# Designing a minibinder for a glutaredoxin domain-containing protein

The target is a bacterial glutaredoxin domain-containing protein.

Target sequence: MKKIIIYSASWCPWCRKMKEFLNKLNLEYEERDVDQNLEWRNELFQKTGQMGIPVTIVIDNNDKEHLIIGYDPASLMEIISQEKNG

Starting binder sequence: NKKEKKKKKIKEKIKQRKLEIKIMKEISEEFFELYEMVKDKGVPIEAIAYYAGQFKNAEDLYKAYLKYKRVAKMLQKQLKILKKKLKILNN

Here is the predicted structure of the unmutated complex.
Amino acid sequence: MKKIIIYSASWCPWCRKMKEFLNKLNLEYEERDVDQNLEWRNELFQKTGQMGIPVTIVIDNNDKEHLIIGYDPASLMEIISQEKNG
Amino acid sequence: NKKEKKKKKIKEKIKQRKLEIKIMKEISEEFFELYEMVKDKGVPIEAIAYYAGQFKNAEDLYKAYLKYKRVAKMLQKQLKILKKKLKILNN
């Protein structure tokens, strides 16, 4: 797994929960606060067709992007498990 | 040696799987508590809903509770297999 990006905002409790999950697994991530940067807000909309957060993007070792919309630790677990077995 | 290296890998997988099971159980329990707040204590779903609209009613919270409970159960089965493999290697 090469990179994790999370689109978030400081007022977002589920964003905090998703970050807490990442921290518990000792996974590094780049946080993109959509209130601090208009381009990140536009990027979120271009990628997902909606403005809801959190959105987590996982870039795997094959440069494939996995898009996780909302609070969904289970989907992240699946992606991680596939790479660790490989 | 190859046998000791294999044992070490399995032990690391066991440690990781235990952590994953713990986290999935914690998430499951949190959703059940949110479900009870909405269903039994009359907390408006809007007080726990976020901008994504991911949880629209108490039923969605209950479904999440069941989802993470099932994930924890599947991980426990995988842990049992890993422990059996390690026991075989220990002779």

All structures and outcomes described here are computed predictions, and none has been tested in the laboratory.

## Outer positions on the binder's helices

Trial 1 makes the substitution Q78D in binder helix 2, and computed binding stays about the same. Neither the glutamine nor the shorter, negatively charged aspartate holds a steady contact with the target, which probably explains the indifference. The starting design remains the running best.

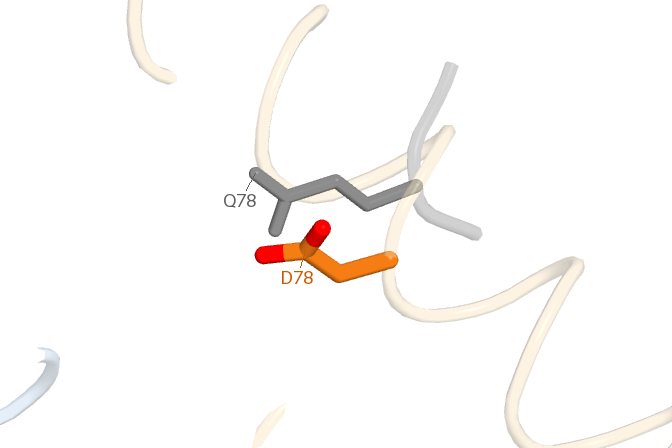
Q78D is shown with no target residue near enough to draw; in the close-ups, old side chains are gray, new ones orange and target residues blue. These views use one predicted model apiece and draw its polar contacts as dashes; the text goes by what most predictions agree on, which may be fewer bonds.

In trial 2, E26Y in binder helix 1 is predicted to weaken binding. The glutamate forms a salt bridge with target K24, whereas the uncharged tyrosine only grazes that lysine. Elsewhere, binder F31 loses its packing against target W14, while binder L75 gains contact with target M77. Trading a charge pair for a poorly seated ring may account for the decline, and the substitution is dropped.

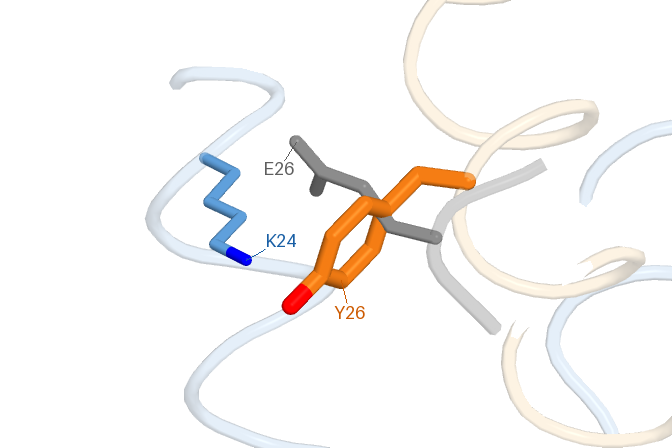
Binder substitution E26Y is shown beside target K24.

## Helix 1 and the surface around target F21 and M77

Trial 3 combines M24L and D40G in helix 1 with A49V in the binder's loop, and computed binding goes up. Leucine at binder position 24 lies against target F21 and M77, just as methionine does. Position 40 has no lasting contact before or after, and the new valine at 49 brushes target W14.

The surroundings shift too. Binder Q16 gains a hydrogen bond to the backbone of target L25, binder E20 packs against that same leucine, and binder K67 gains a hydrogen bond to target S75. The salt bridge from binder E26 and the contact between binder F31 and target W14 both disappear, so neither seems indispensable. Leucine is less flexible than methionine and may settle more readily on this hydrophobic surface, but the credit cannot be assigned to any one substitution. All three are carried forward in the new running best.

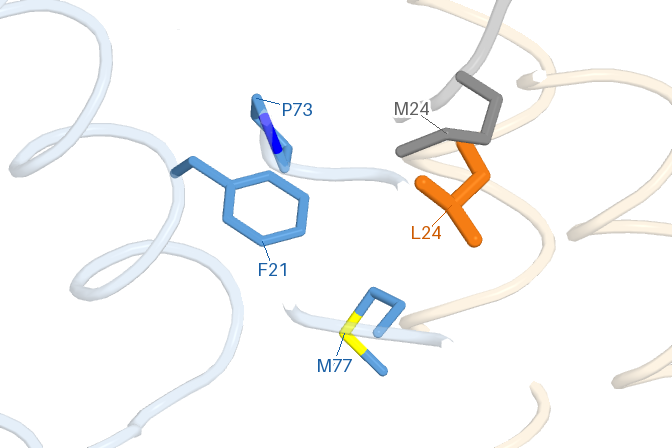
Binder substitution M24L is shown with target F21, P73 and M77.

Trial 4 tests L24V alone, which is predicted to weaken binding. Where leucine reaches target F21 and M77, valine makes only glancing contact with M77. Binder Y68 gains a hydrogen bond to the backbone of target A74, but other helix 2 contacts lapse: K67 with target S75, V71 with target E78, and Q78 with target S81. Valine is shorter and branches close to the backbone, so the likely lesson is that this position needs reach as well as hydrophobicity. Leucine stays.

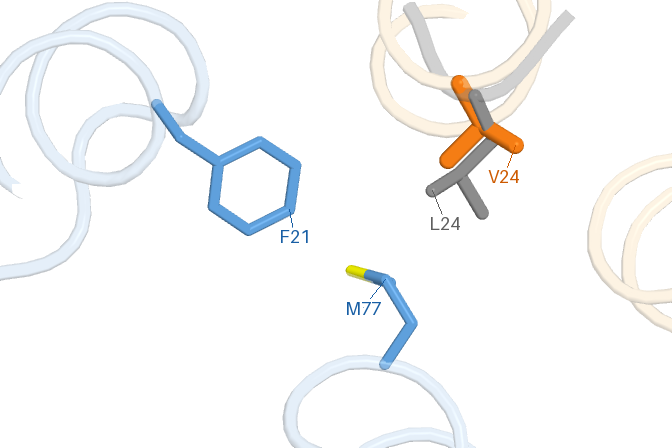
Binder substitution L24V is shown with target F21 and M77.

With I27Y, Y50F and V71A together in trial 5, computed binding goes down sharply. In the running best, binder I27 in helix 1 rests on target F21 and P73, Y50 in the loop on target P13, and V71 in helix 2 on target E78. The variant cannot be placed on the target with confidence, so its new contacts are unknown. A tyrosine could crowd the space that isoleucine fills, and alanine offers less packing surface than valine, but these effects cannot be separated from the loss of the hydroxyl at position 50. None is kept.

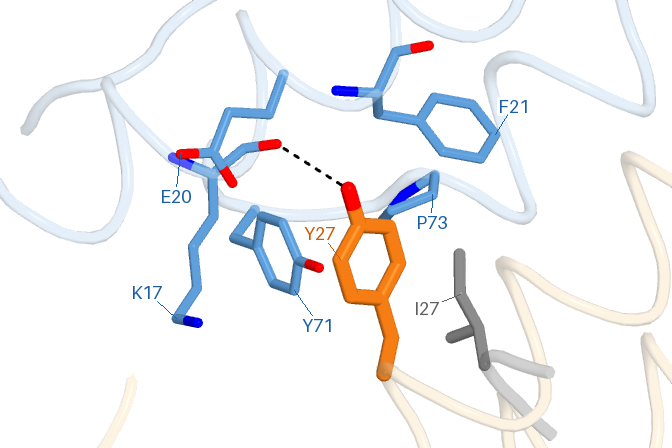
Binder substitution I27Y is shown among target K17, E20, F21, Y71 and P73.

Trial 6 introduces L24K, V49M and Y68A, a set predicted to weaken binding greatly. No reliable arrangement of the complex emerges. Lysine brings a charge to the position that covers target F21 and M77, and alanine removes the helix 2 ring that lies on target P73 and A74. Either could be costly, and the methionine replacing a light contact with target W14 may also contribute. The running best is unchanged.

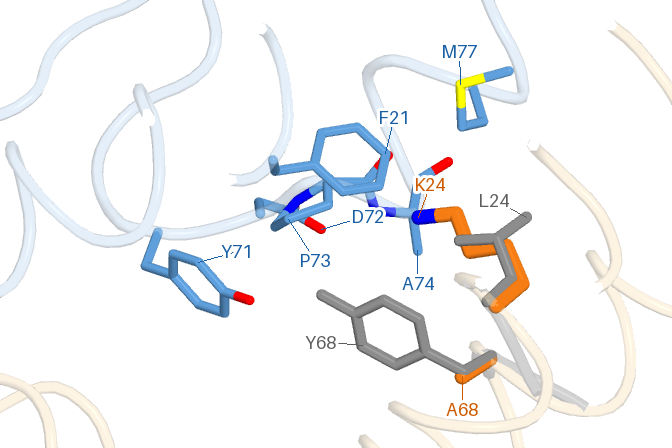
Binder substitutions L24K and Y68A are laid onto the earlier design's pose, with target F21, Y71, D72, P73, A74 and M77.

## Helix 2 and neighbouring contacts

Computed binding goes down in trial 7, whose only substitution is V71I. The binder's valine packs against target E78, while isoleucine meets target A74 instead. Binder E26 recovers its salt bridge with target K24, and binder Y68 bonds to the backbone of target A74. However, binder L24 leaves target F21, and the hydrogen bonds from binder Q16 and K67 are lost. The extra methyl group may nudge the binder enough to disturb both helices, so valine is retained.

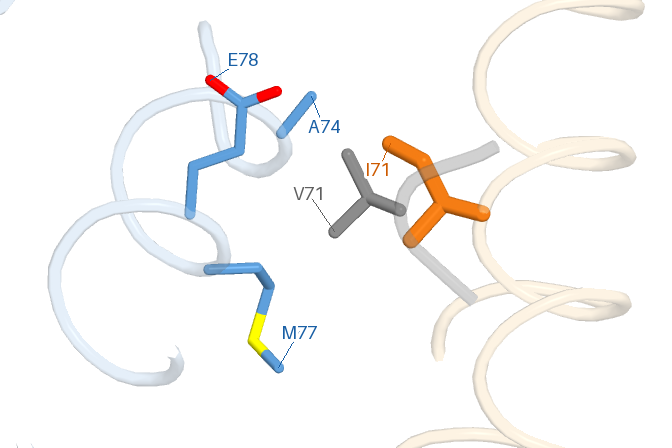
Binder substitution V71I is shown with target A74, M77 and E78.

Trial 8 brings together L19Y, Q54H and Q78E, and the predicted result is much weaker binding. Beforehand, binder L19 sits against target L25, Q54 packs on target Y71 and hydrogen bonds to its backbone, and Q78 does the same with target S81. The variant's placement is too uncertain to show what replaces these contacts. Backbone hydrogen bonds depend on precise distance and angle, which histidine may not reproduce, and glutamate lacks glutamine's side-chain donor. The bulkier tyrosine is another possible cause. All three are discarded.

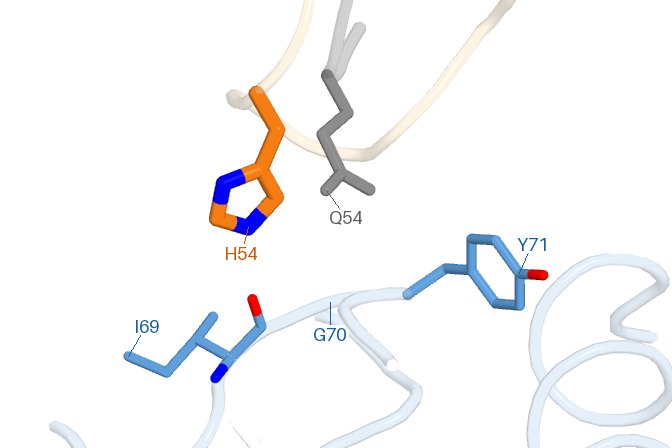
Binder substitution Q54H is shown with target I69, G70 and Y71.

In trial 9, Q16N, E20I and K67R send computed binding down steeply. In the running best, binder Q16 bonds to the backbone of target L25, and binder E20 lies against target L25 and M77. Binder K67 forms a salt bridge with target D72, packs on A74 and hydrogen bonds to S75. The variant has no dependable docked position, so the cause is unresolved. Q16N and K67R look conservative, yet asparagine has less reach and arginine has a broader, flatter tip, so neither is sure to preserve the original geometry. The set is not kept.

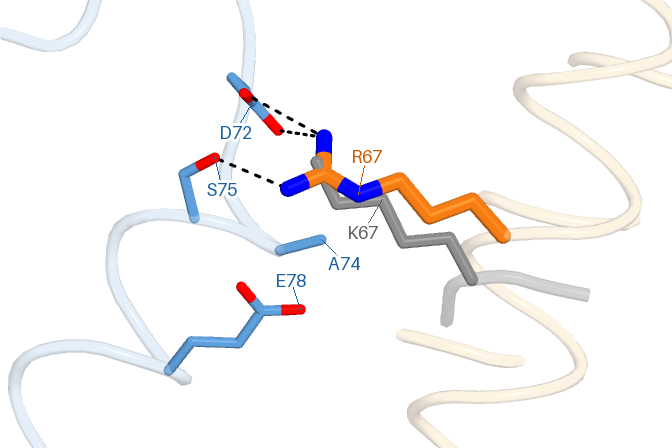
Binder substitution K67R is shown with target D72, A74, S75 and E78.

Trial 10 changes only M74W in helix 2, and this is predicted to weaken binding by a large margin. The binder's methionine lies along target E78, but tryptophan contacts target S81 instead. Binder Q78 loses both its packing and its hydrogen bond with that serine. The large, rigid ring appears to intrude on a neighbour's place where the slender methionine fits comfortably. Methionine stays.

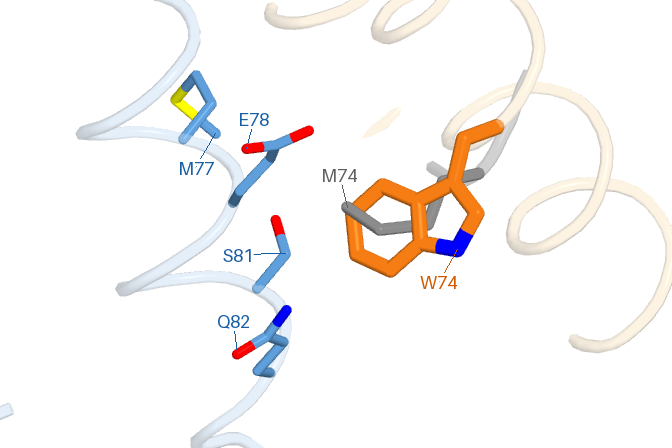
Binder substitution M74W is shown with target M77, E78, S81 and Q82.

For trial 11, the substitutions are K13L, L24Q and Y50I, and computed binding falls a long way. The original binder residues make a faint contact with target N85, cover target F21 and M77, and pack on target P13, respectively. No trustworthy model of the new interface is obtained. A polar amide at position 24 plausibly suits the hydrophobic patch poorly, in keeping with the lysine in trial 6, though both trials include other changes. The running best stands.

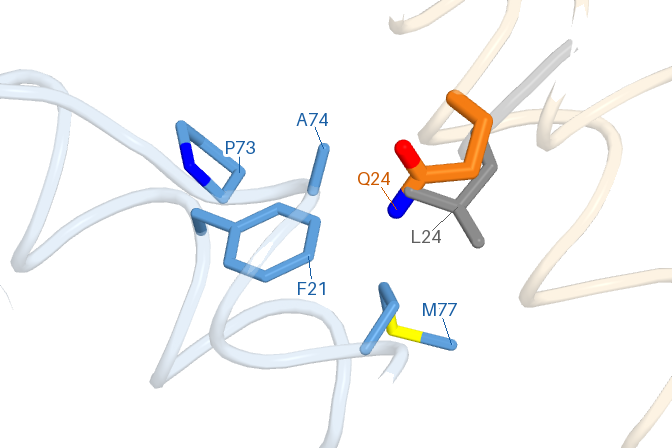
Binder substitution L24Q is shown with target F21, P73, A74 and M77.

Trial 12 combines Q54M, K67E and L75I, which together are predicted to weaken binding greatly. Methionine at binder position 54 packs on target G70 and Y71 but cannot donate glutamine's hydrogen bond. Glutamate at 67 gives up the lysine's contacts with target D72, A74 and S75 and puts a negative charge near target E78. Isoleucine at 75 packs on target M77, whereas leucine only skims target S81.

Elsewhere, binder E20 gains a salt bridge with target K84, binder R17 presses against that like-charged lysine, and binder Q78 stops packing on target S81. Reversing a charge beside acidic target residues is a likely contributor, although it is not tested alone. The variant is set aside.

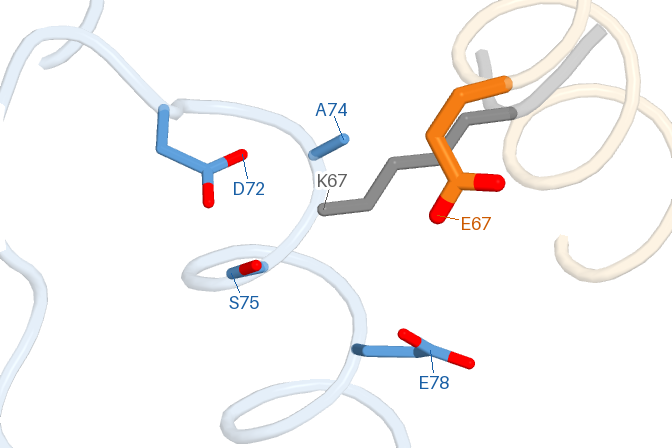
Binder substitution K67E is shown with target D72, A74, S75 and E78.

## The loop and the margins of the interface

Trial 13 alters the binder's loop with Y50L, A52F and Q54S, and computed binding goes down. Leucine at 50 gives up the tyrosine's packing on target P13 and only brushes target W14. Phenylalanine at 52 just reaches target I53, from a position with no steady contact before. Serine at 54 skims target I69, G70 and Y71 without the backbone hydrogen bond. Snug contacts have become loose ones, which probably explains the decline, and the existing loop is retained.

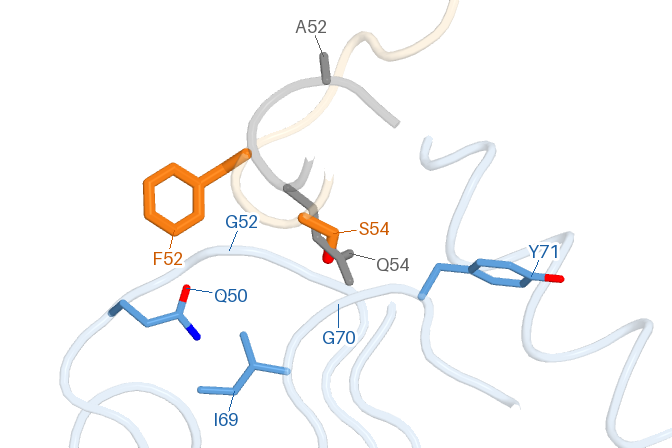
Binder substitutions A52F and Q54S are shown with target Q50, G52, I69, G70 and Y71, with the old binder laid onto the new pose.

K9R, Y50K and Q54K, made together in trial 14, are predicted to weaken binding. Binder position 9 has no steady target contact with either side chain. Lysine at 50 leaves target P13 for a slight touch on W14, and lysine at 54 exchanges the contacts with target Y71 for a salt bridge to target D72. Binder Q78 also loses its packing on target S81. The new charge pair apparently fails to make up for the losses, and none of the substitutions is kept.

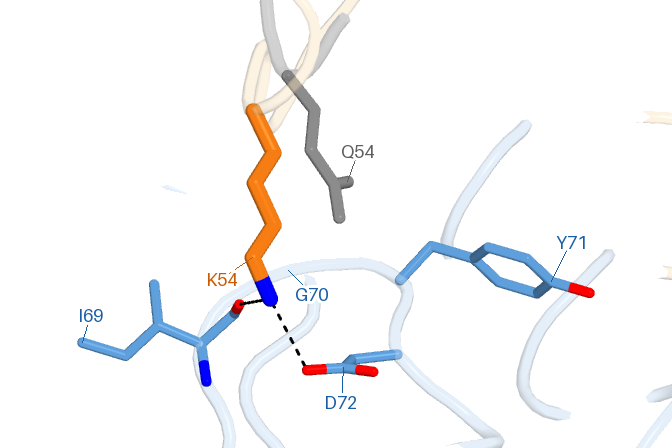
Binder substitution Q54K is shown with target I69, G70, Y71 and D72.

Trial 15 takes L75I on its own, and computed binding is essentially unchanged. Isoleucine in helix 2 packs on target M77 and S81, improving on leucine's faint contact, and the backbone of binder Y50 gains a hydrogen bond to target W14. Binder R17 again lies against the like-charged target K84, which may offset those gains. This result points to Q54M, K67E or both as the main problem in trial 12. The running best keeps its leucine.

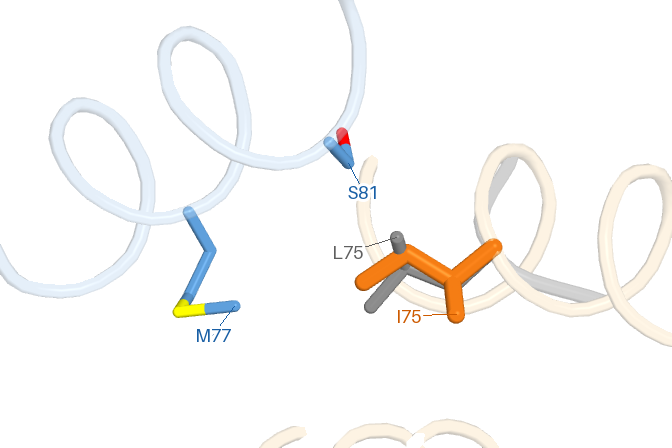
Binder substitution L75I is shown with target M77 and S81.

In trial 16, K13R, L19K and Q54R bring computed binding down. Arginine at binder position 13 makes only fleeting contact with target N85 and G86, much as lysine does with N85. Lysine at 19 preserves the packing on target L25 and adds a hydrogen bond to the backbone of target K24. Arginine at 54 bonds to the backbone of target I69 and abandons Y71. As in the other modelled replacements of binder Q54, the hydrogen bond to target Y71 is missing, which suggests that it matters without proving it. The set is dropped.

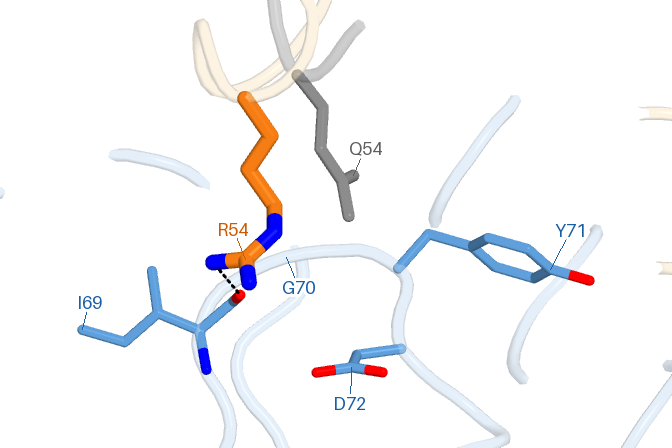
Binder substitution Q54R is shown with target I69, G70, Y71 and D72.

## Helix 2 against target P73 and A74

Trial 17 makes the single substitution Y68H, which is predicted to strengthen binding greatly. Histidine preserves the tyrosine's packing on target P73 and A74 and adds a hydrogen bond to the A74 backbone. Binder L24 now also reaches target P73, while binder Q78 loses its hydrogen bond to target S81.

The new bond cannot be the whole explanation, since tyrosine also makes it in the starting design and in trials 4 and 7. The smaller ring may allow the bond and close packing by both helices at once. Y68H is carried forward in the new running best.

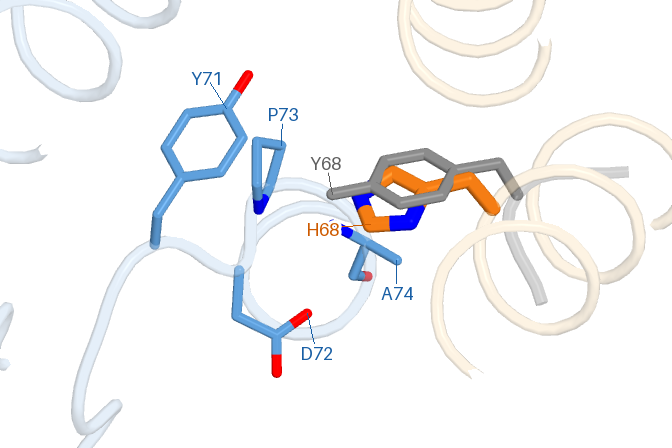
Binder substitution Y68H is shown with target Y71, D72, P73 and A74.

With V71N in trial 18, computed binding goes down sharply. In the running best, the binder's valine packs on both target A74 and E78. Asparagine keeps contact with A74 and hydrogen bonds to its backbone, but leaves E78, as does binder M74. An added hydrogen bond seems a poor trade for this packing. Together with trial 7, the result suggests a site that suits valine's particular size and nonpolar shape, and valine stays.

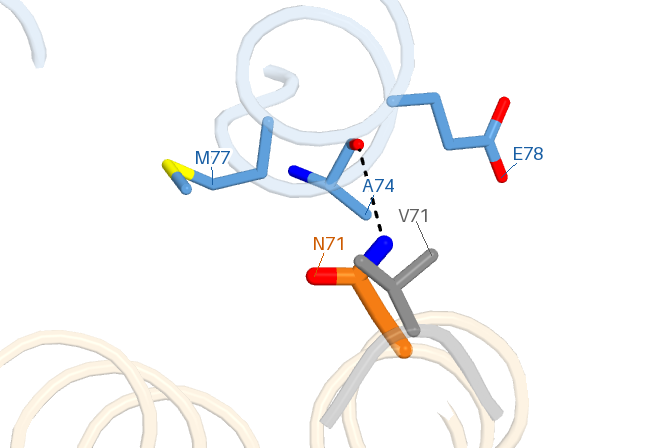
Binder substitution V71N is shown with target A74, M77 and E78.

## What the target wants from a binder

The best design overall comes from trial 17 and carries M24L, D40G, A49V and Y68H. Its interface is modelled with confidence, and it is predicted to bind far more strongly than the starting design.

Final binder sequence: NKKEKKKKKIKEKIKQRKLEIKILKEISEEFFELYEMVKGKGVPIEAIVYYAGQFKNAEDLYKAYLKHKRVAKMLQKQLKILKKKLKILNN

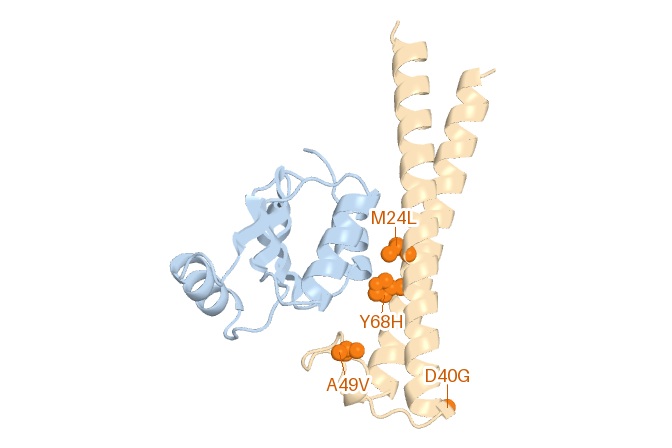
The whole final complex is shown with the target in pale blue, the binder in pale orange and the side chains that differ from the start as orange spheres.

On helix 1, the predictions favor aliphatic side chains at binder positions 19, 23, 24 and 27, covering target F21, L25, P73 and M77. Position 24 needs leucine's reach, as valine falls short and polar replacements appear only in poorly performing combinations. Around this patch, binder Q16 bonds to the backbone of target L25, and binder E30 pairs with target K17.

In the loop, the favored design keeps aromatic rings at binder positions 50, 51 and 55 against target P13 and W14, with glutamine at 54 bonding to the backbone of target Y71. Every variant that replaces Y50 or Q54 fares worse, though always with other substitutions present.

On helix 2, the predictions favor histidine at binder position 68 against target P73 and A74, compact valine at 71 and flexible methionine at 74. Positive charges at binder K67 and R70 complement target D72 and E78. Positions 75 and 78 each tolerate a modest change.

The changes to avoid are extra bulk at binder positions 71 and 74, a polar side chain at 71 and, probably, a negative charge at 67. Across the interface, the predictions favor side chains that preserve their neighbours' packing over those that gain a polar contact at its expense.